Student: Which surface of the target, a thiol-disulfide isomerase from Pseudomonadota, does this minibinder cover?

The target sequence is MPEVSATRLRRQALKRLAVWAGAASLLPAAQAASFDLTRWPPSLAVPPLQAMDLQGKVWKLADLRGRAVLLNFWASWCEPCRAEMPTLQQLAEIYGPEKLVVLAINFREGPRRINQYVQATGMNLPVLLDPSGDIAKQWGANVFPTTILIDAEGRPRQRVRGEVDWTGREAAALVEPLLRR

The starting binder is MVEETIEIRGDGITVTLRARPRDLDALAEASRRLAAALRAAGYDYRPIYYYDDDDDYYYARYYARRRRQ

Backbone model:
């Protein structure tokens, strides 16, 4: 490959980005979701979770025993968070609230901005507030989206970093082992 | 205002967008345009979104590589 200066390559990249319109003929079916999967370290303490949702309800992880729990850390400016959100909603509908709880924990945004996002997107998951970002920090959600997979006994099993198609076979393989029994 | 940095290594590029908290709507829009442009140009990409409390900027960083060289 020819070597070029960073400035020249920046212009070339910008020119290619500028001609993006109308290139549907170059795009196959949707690209596969890209995420990293790590186990929750056995030596890492399990943080508590207690947070208020947009309606003022307080959620505690300790109250959710018997159901698998997904903690989804997101922000309104995060495009992969927006892209995956409909699939999280579909996942929650597939399993139902007696088997699976999906909590969408918003990173450092206020209720007004979150409510605008919910209205614009039709998001219907419980939205928990993390205005200080301390919950995200405690749960190791330092990039977005991050989803923590918690089994029905309240033990976090895996951390998923990046966008997921939660309706796909990979997601089913992650979620089914979390369920009671 | 959204700030943009492009770094090129081999057949890959890294595009970093960042903004102050007041410009998050612009960051979100720029990120959507970037993702669409990378797809149209034949790139596979992996986005990393984060907040850096040392500089109070919100980041969207795309690690992209040509799918068909």

Tutor: It covers the loops carrying target W77, F107 and F144, plus parts of the target's N-terminal region. The binder meets this surface mainly with its first helix and third strand. All structures and binding effects here come from computation, and none is an experimental finding.

Student: Suppose we introduce L38->Y in the binder's helix. What happens to binding?

Tutor: Predicted binding decreases. Binder L38 rests against target L17, whereas the tyrosine finds no lasting partner. The binder shifts, and its I6 and I8 lose target R10 and L9, respectively. A broad ring may fit this hydrophobic contact less well than leucine.

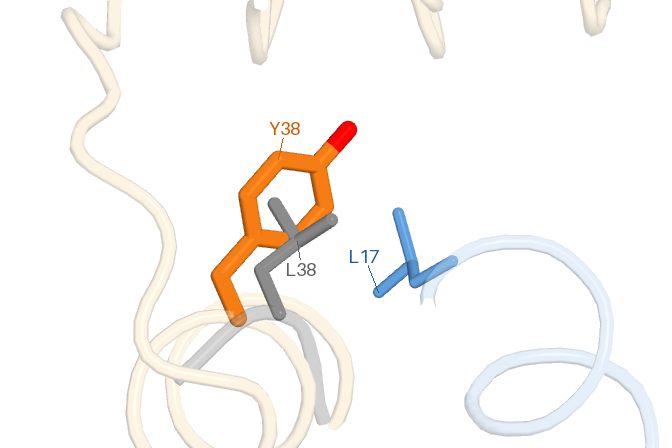
Binder L38->Y near target L17, with the old side chain gray, the new one orange and target residues blue. These views use one predicted model apiece and draw its polar contacts as dashes; the description keeps to bonds found in a majority of the models.

Student: Will S31->Q let the binder engage the target more strongly?

Tutor: No, far less strongly in the prediction. Binder S31, in the helix, has no steady contact to lose, yet with glutamine the complex cannot be modelled with confidence. The contacts don't explain this, though there may be little room for a longer side chain.

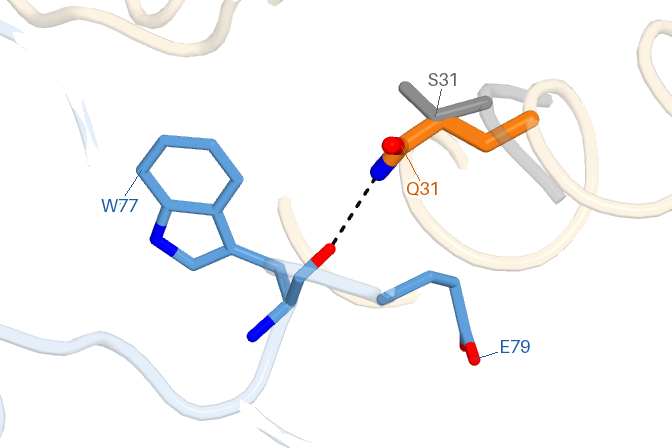
Binder S31->Q with target W77 and E79.

Student: What does I13->L + P47->A do to the strength of the complex?

Tutor: It is predicted to weaken it. In the binder's second strand, L13 reaches target L17, where isoleucine had no stable partner. In the third, A47 only grazes target P80 and F144, replacing proline's firm contact with P80. Binder I8 also loses target L9, and binder L27 loses target W77. Either substitution could be responsible.

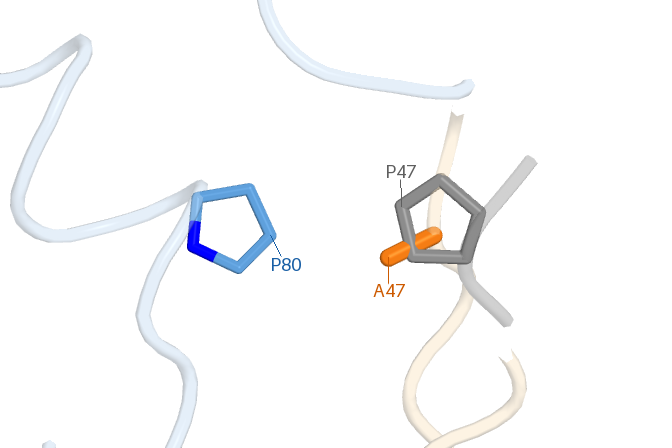
Binder P47->A beside target P80.

Student: Does the E4->R + Y62->L variant still hold onto the target as well as before?

Tutor: No, it is expected to hold on less well. Binder E4 and Y62, in the first and fourth strands, brush target L14 and E79, respectively, and neither replacement keeps a steady contact. As the binder moves, its I6 leaves target R10 and its P47 leaves target P80, so the cost may be indirect.

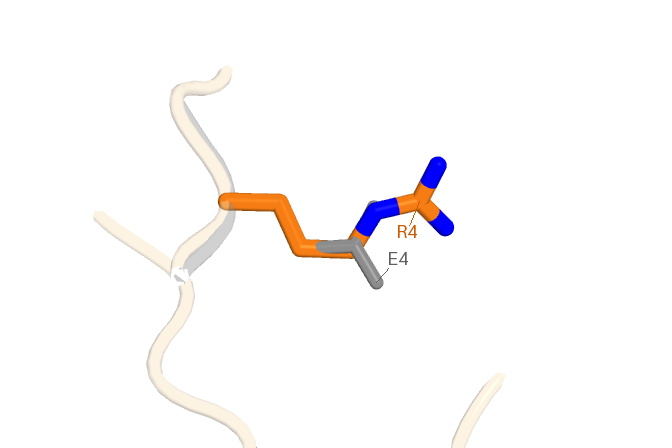
Binder E4->R, with no target residue near enough to be drawn.

Student: Would A28->L strengthen the binder's grip?

Tutor: No, it greatly weakens the modelled grip. Both alanine and leucine at this helix position lie against target W77, but with leucine the binder repositions and its L27 loses that tryptophan. Binder I6 and I8 lose contacts too, despite a new backbone hydrogen bond between binder Y51 and target N142. I infer that the helix needs a small residue here to sit close.

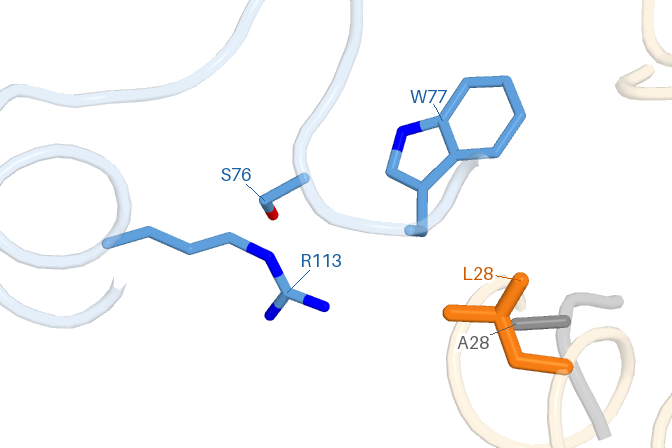
Binder A28->L among target S76, W77 and R113.

Student: Suppose we introduce D25->T + Y59->H. What happens to binding?

Tutor: Predicted binding drops sharply. Binder D25, in the helix, forms a salt bridge with target R113, which neutral threonine merely skims. Binder position 59, in the fourth strand, stays marginal to target W77. The salt bridge between binder R46 and target D36 also goes. Losing the aspartate's charge is a plausible cause, but the pair doesn't isolate it.

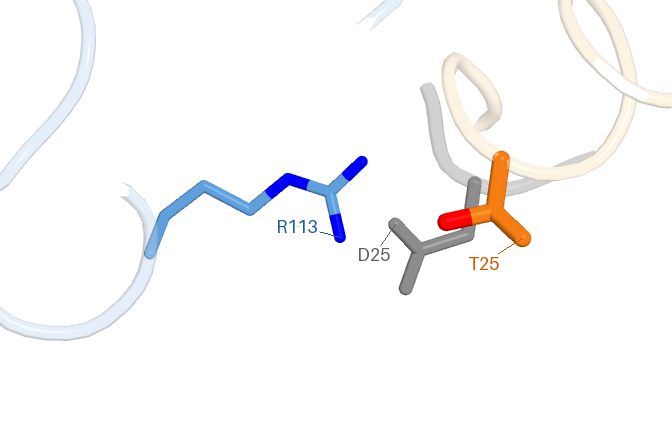
Binder D25->T beside target R113.

Student: Will T5->Q + Y50->T let the binder engage more strongly?

Tutor: No, the computed engagement is weaker. Binder position 5, in the first strand, gives up a faint contact with target R10. T50, in the third, still meets target V143, though threonine offers less surface than tyrosine. Binder R46 loses its salt bridge with target D36. The contributions can't be separated.

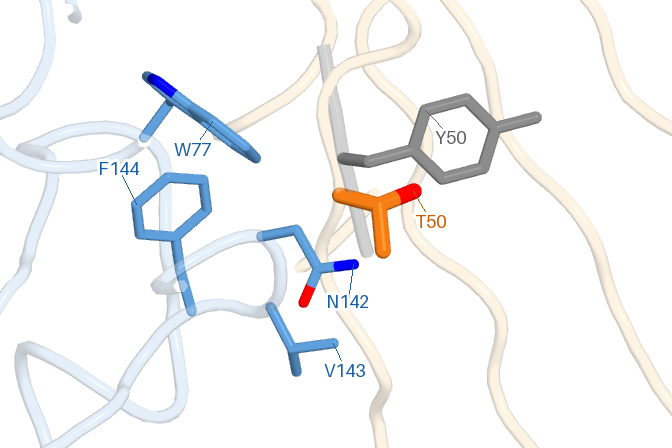
Binder Y50->T with target W77, N142, V143 and F144.

Student: What does L38->V do to the strength of the complex?

Tutor: It weakens the modelled complex. Valine loses leucine's contact with target L17, while binder I8 comes away from target L9 and binder Y49 no longer nestles against target F144. Since both a shorter and a bulkier residue fare worse, leucine's particular reach and shape seem to matter.

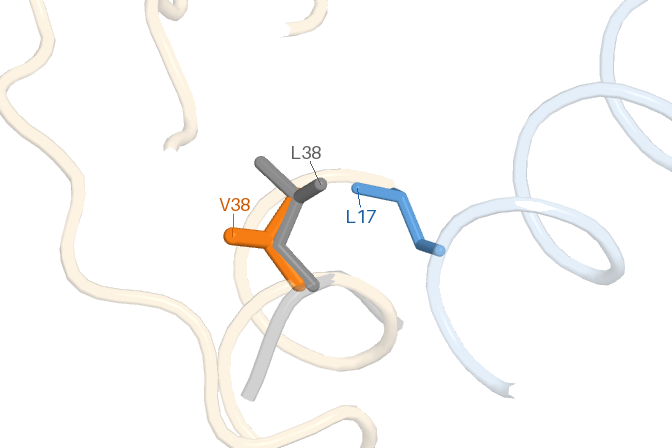
Binder L38->V near target L17.

Student: Does the L24->I + L34->K variant hold on as well as before?

Tutor: No, its predicted hold is poorer. Both positions are in the binder's helix: 24 keeps touching target W77, and 34 has no steady partner either way. The binder shifts, with the same losses at its I8 and Y49 as in the previous design. The contacts don't reveal which substitution causes this.

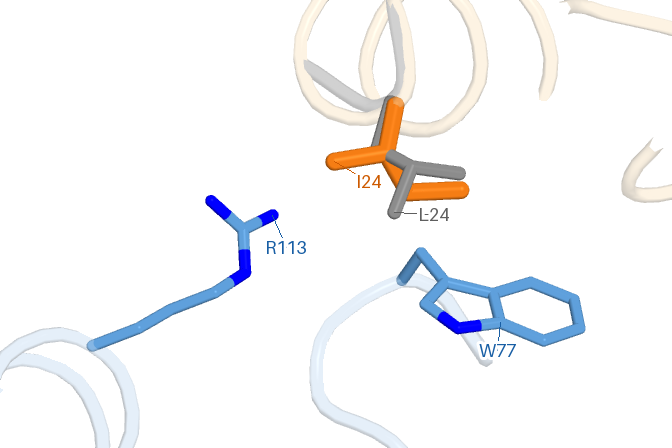
Binder L24->I with target W77 and R113.

Student: Would L27->F + P47->A strengthen the grip?

Tutor: Yes, it strengthens predicted binding, and this becomes the best design so far. Binder F27 takes over leucine's contact with target W77, and an aromatic ring may suit the tryptophan better. Binder A47 trades proline's close contact with target P80 for light touches on P80, F144 and G162. The gain comes although binder I8, Y49 and Y58 lose side-chain contacts. P47->A also appeared in a weaker design, so phenylalanine is tempting to credit, but neither is tested alone.

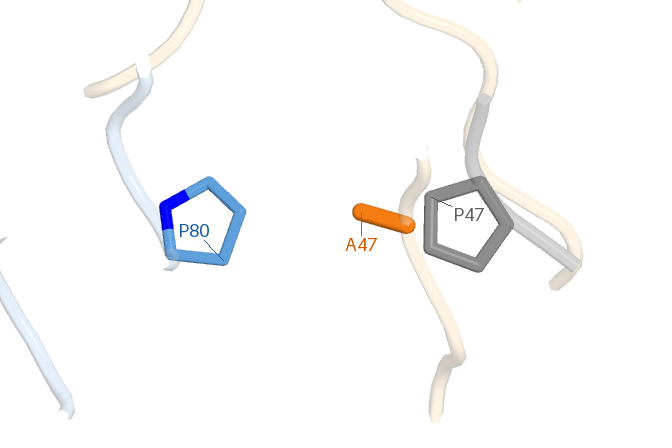
Binder P47->A next to target P80.

Student: Keeping both, suppose we introduce I6->Y. What happens to binding?

Tutor: Predicted binding stays put, so the substitution isn't carried forward. In this background, neither residue at binder position 6 holds a steady contact. A shift separates the like charges of binder R32 and target R82, with no evident benefit.

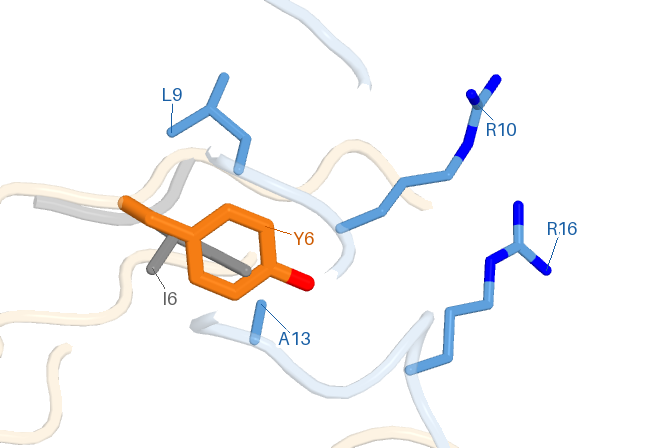
Binder I6->Y near target L9, R10, A13 and R16.

Student: Will Y49->K let the binder engage more strongly?

Tutor: No, it is predicted to engage far less strongly. Binder Y49, in the third strand, sits against target W77, C78 and P80, and its backbone hydrogen-bonds with that of target F144. With lysine, no reliable arrangement emerges. Burying a charge in this largely nonpolar spot is probably costly.

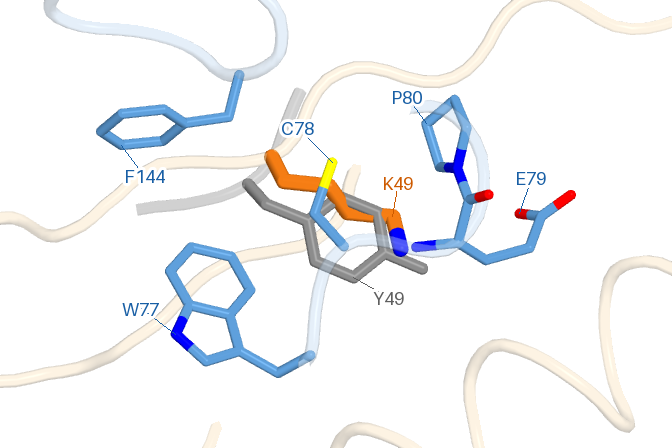
Binder Y49->K among target W77, C78, E79, P80 and F144.

Student: What does D11->R + A47->P do to the complex?

Tutor: It weakens it in the prediction. Binder position 11, in a loop, swaps a glancing contact with target W20 for one with target L27. The restored proline settles against target P80, and binder Y51 gains a hydrogen bond to target R108. Those gains don't explain the decline, and the accompanying arginine prevents a verdict on proline.

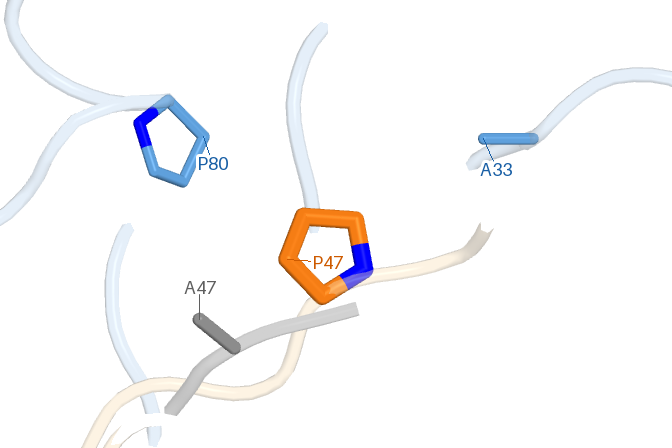
Binder A47->P with target A33 and P80.

Student: Does the A28->E + A35->E variant hold on as well as before?

Tutor: No, its computed hold is much weaker. In the helix, binder E28 stays against target W77 and adds salt bridges with target R82 and R113. But binder E35 presses its negative charge against target E79, which alanine only brushed. New contacts elsewhere, including a salt bridge from binder D53 to target K137, don't compensate. Repulsion could be the cause, as could bulk at 28, which would agree with the leucine result.

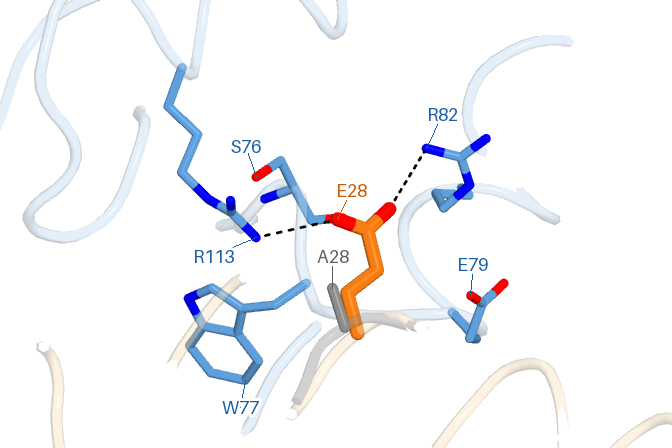
Binder A28->E among target S76, W77, E79, R82 and R113.

Student: Would Y43->W strengthen the grip?

Tutor: No, predicted binding stays roughly where it was, and the tyrosine remains. In the third strand, binder Y43 lies against target L17 and W20, while tryptophan meets target W20 and A24. Binder I13 and R65 also pick up contacts in the target's N-terminal region, which seems to accept either ring.

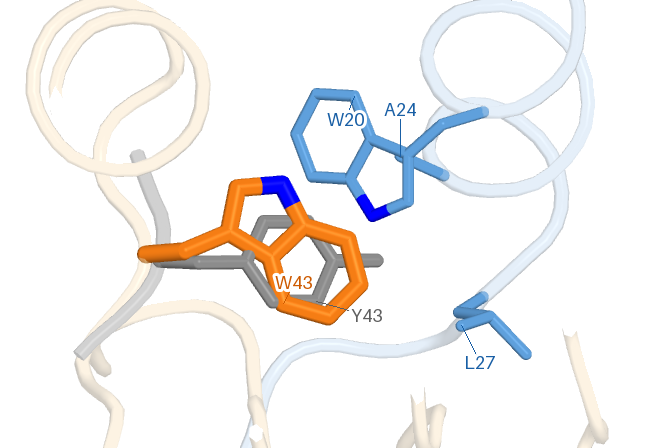
Binder Y43->W with target W20, A24 and L27.

Student: Suppose we introduce Y49->A. What happens to binding?

Tutor: Predicted binding increases, making this the best design so far. Alanine gives up target P80 but keeps target W77, C78 and the backbone hydrogen bond with F144. The binder resettles, bringing its S31 onto target E79, A47 onto P80 and Y51 onto W77. Taken with the lysine result, this suggests that a small, uncharged side chain lets the neighbors fit more closely.

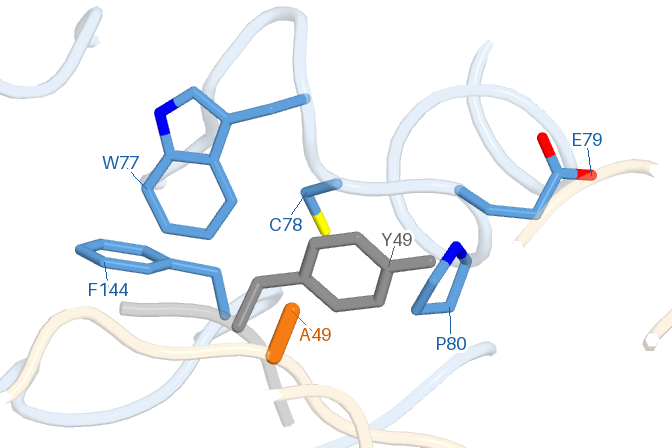
Binder Y49->A among target W77, C78, E79, P80 and F144.

Student: With that alanine kept, will S31->R + Y50->F let the binder engage more strongly?

Tutor: No, far less strongly by prediction. Binder S31 lies against target E79 and binder Y50 against target V143, but the variant's placement is too uncertain to assign contacts. Arginine might seem a good partner for glutamate, yet glutamine at 31 also fared badly, which hints at crowding. Losing tyrosine's hydroxyl may matter too.

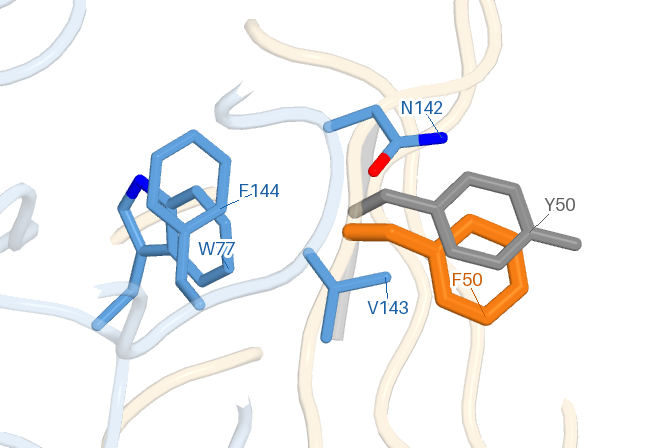
Binder Y50->F with target W77, N142, V143 and F144.

Student: Which design comes out best overall?

Tutor: The one carrying L27->F + P47->A + Y49->A. Its predicted binding is far better than the starting design's, and its interface is modelled with confidence.

Its sequence is MVEETIEIRGDGITVTLRARPRDLDAFAEASRRLAAALRAAGYDYRAIAYYDDDDDYYYARYYARRRRQ

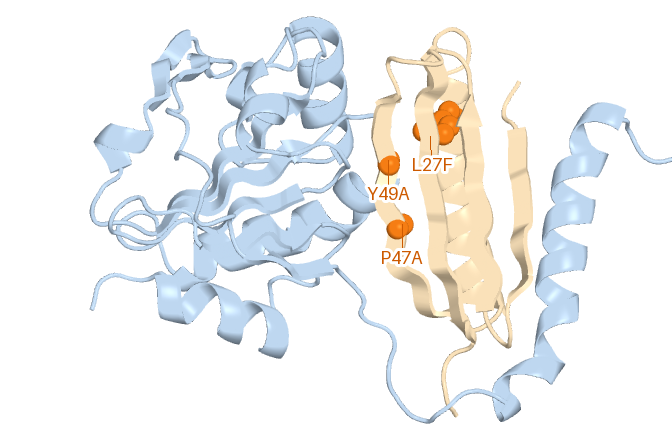
The whole final complex, with the target pale blue, the binder pale orange and the side chains that differ from the start as orange spheres.

Student: So what does this target want from a binder?

Tutor: The predictions favor surrounding target W77 with nonpolar and aromatic side chains, here binder L24, F27, A28, A49, Y51 and Y58. They favor small residues at binder 28, 31 and 49, with the backbone of 49 bonded to target F144. Binder A47 meets target P80, while binder I48 and Y50 cover target V143. Acidic binder D25 and D53 complement target R113 and R108, although neither's contribution is isolated. Leucine is the preferred residue of those tried at binder 38.

The predictions argue against lysine at binder 49, longer side chains at 28 or 31 and, more tentatively, removing the charge at 25 or placing an acid beside target E79. A close fit around target W77 appears to matter more than added contacts at the edges.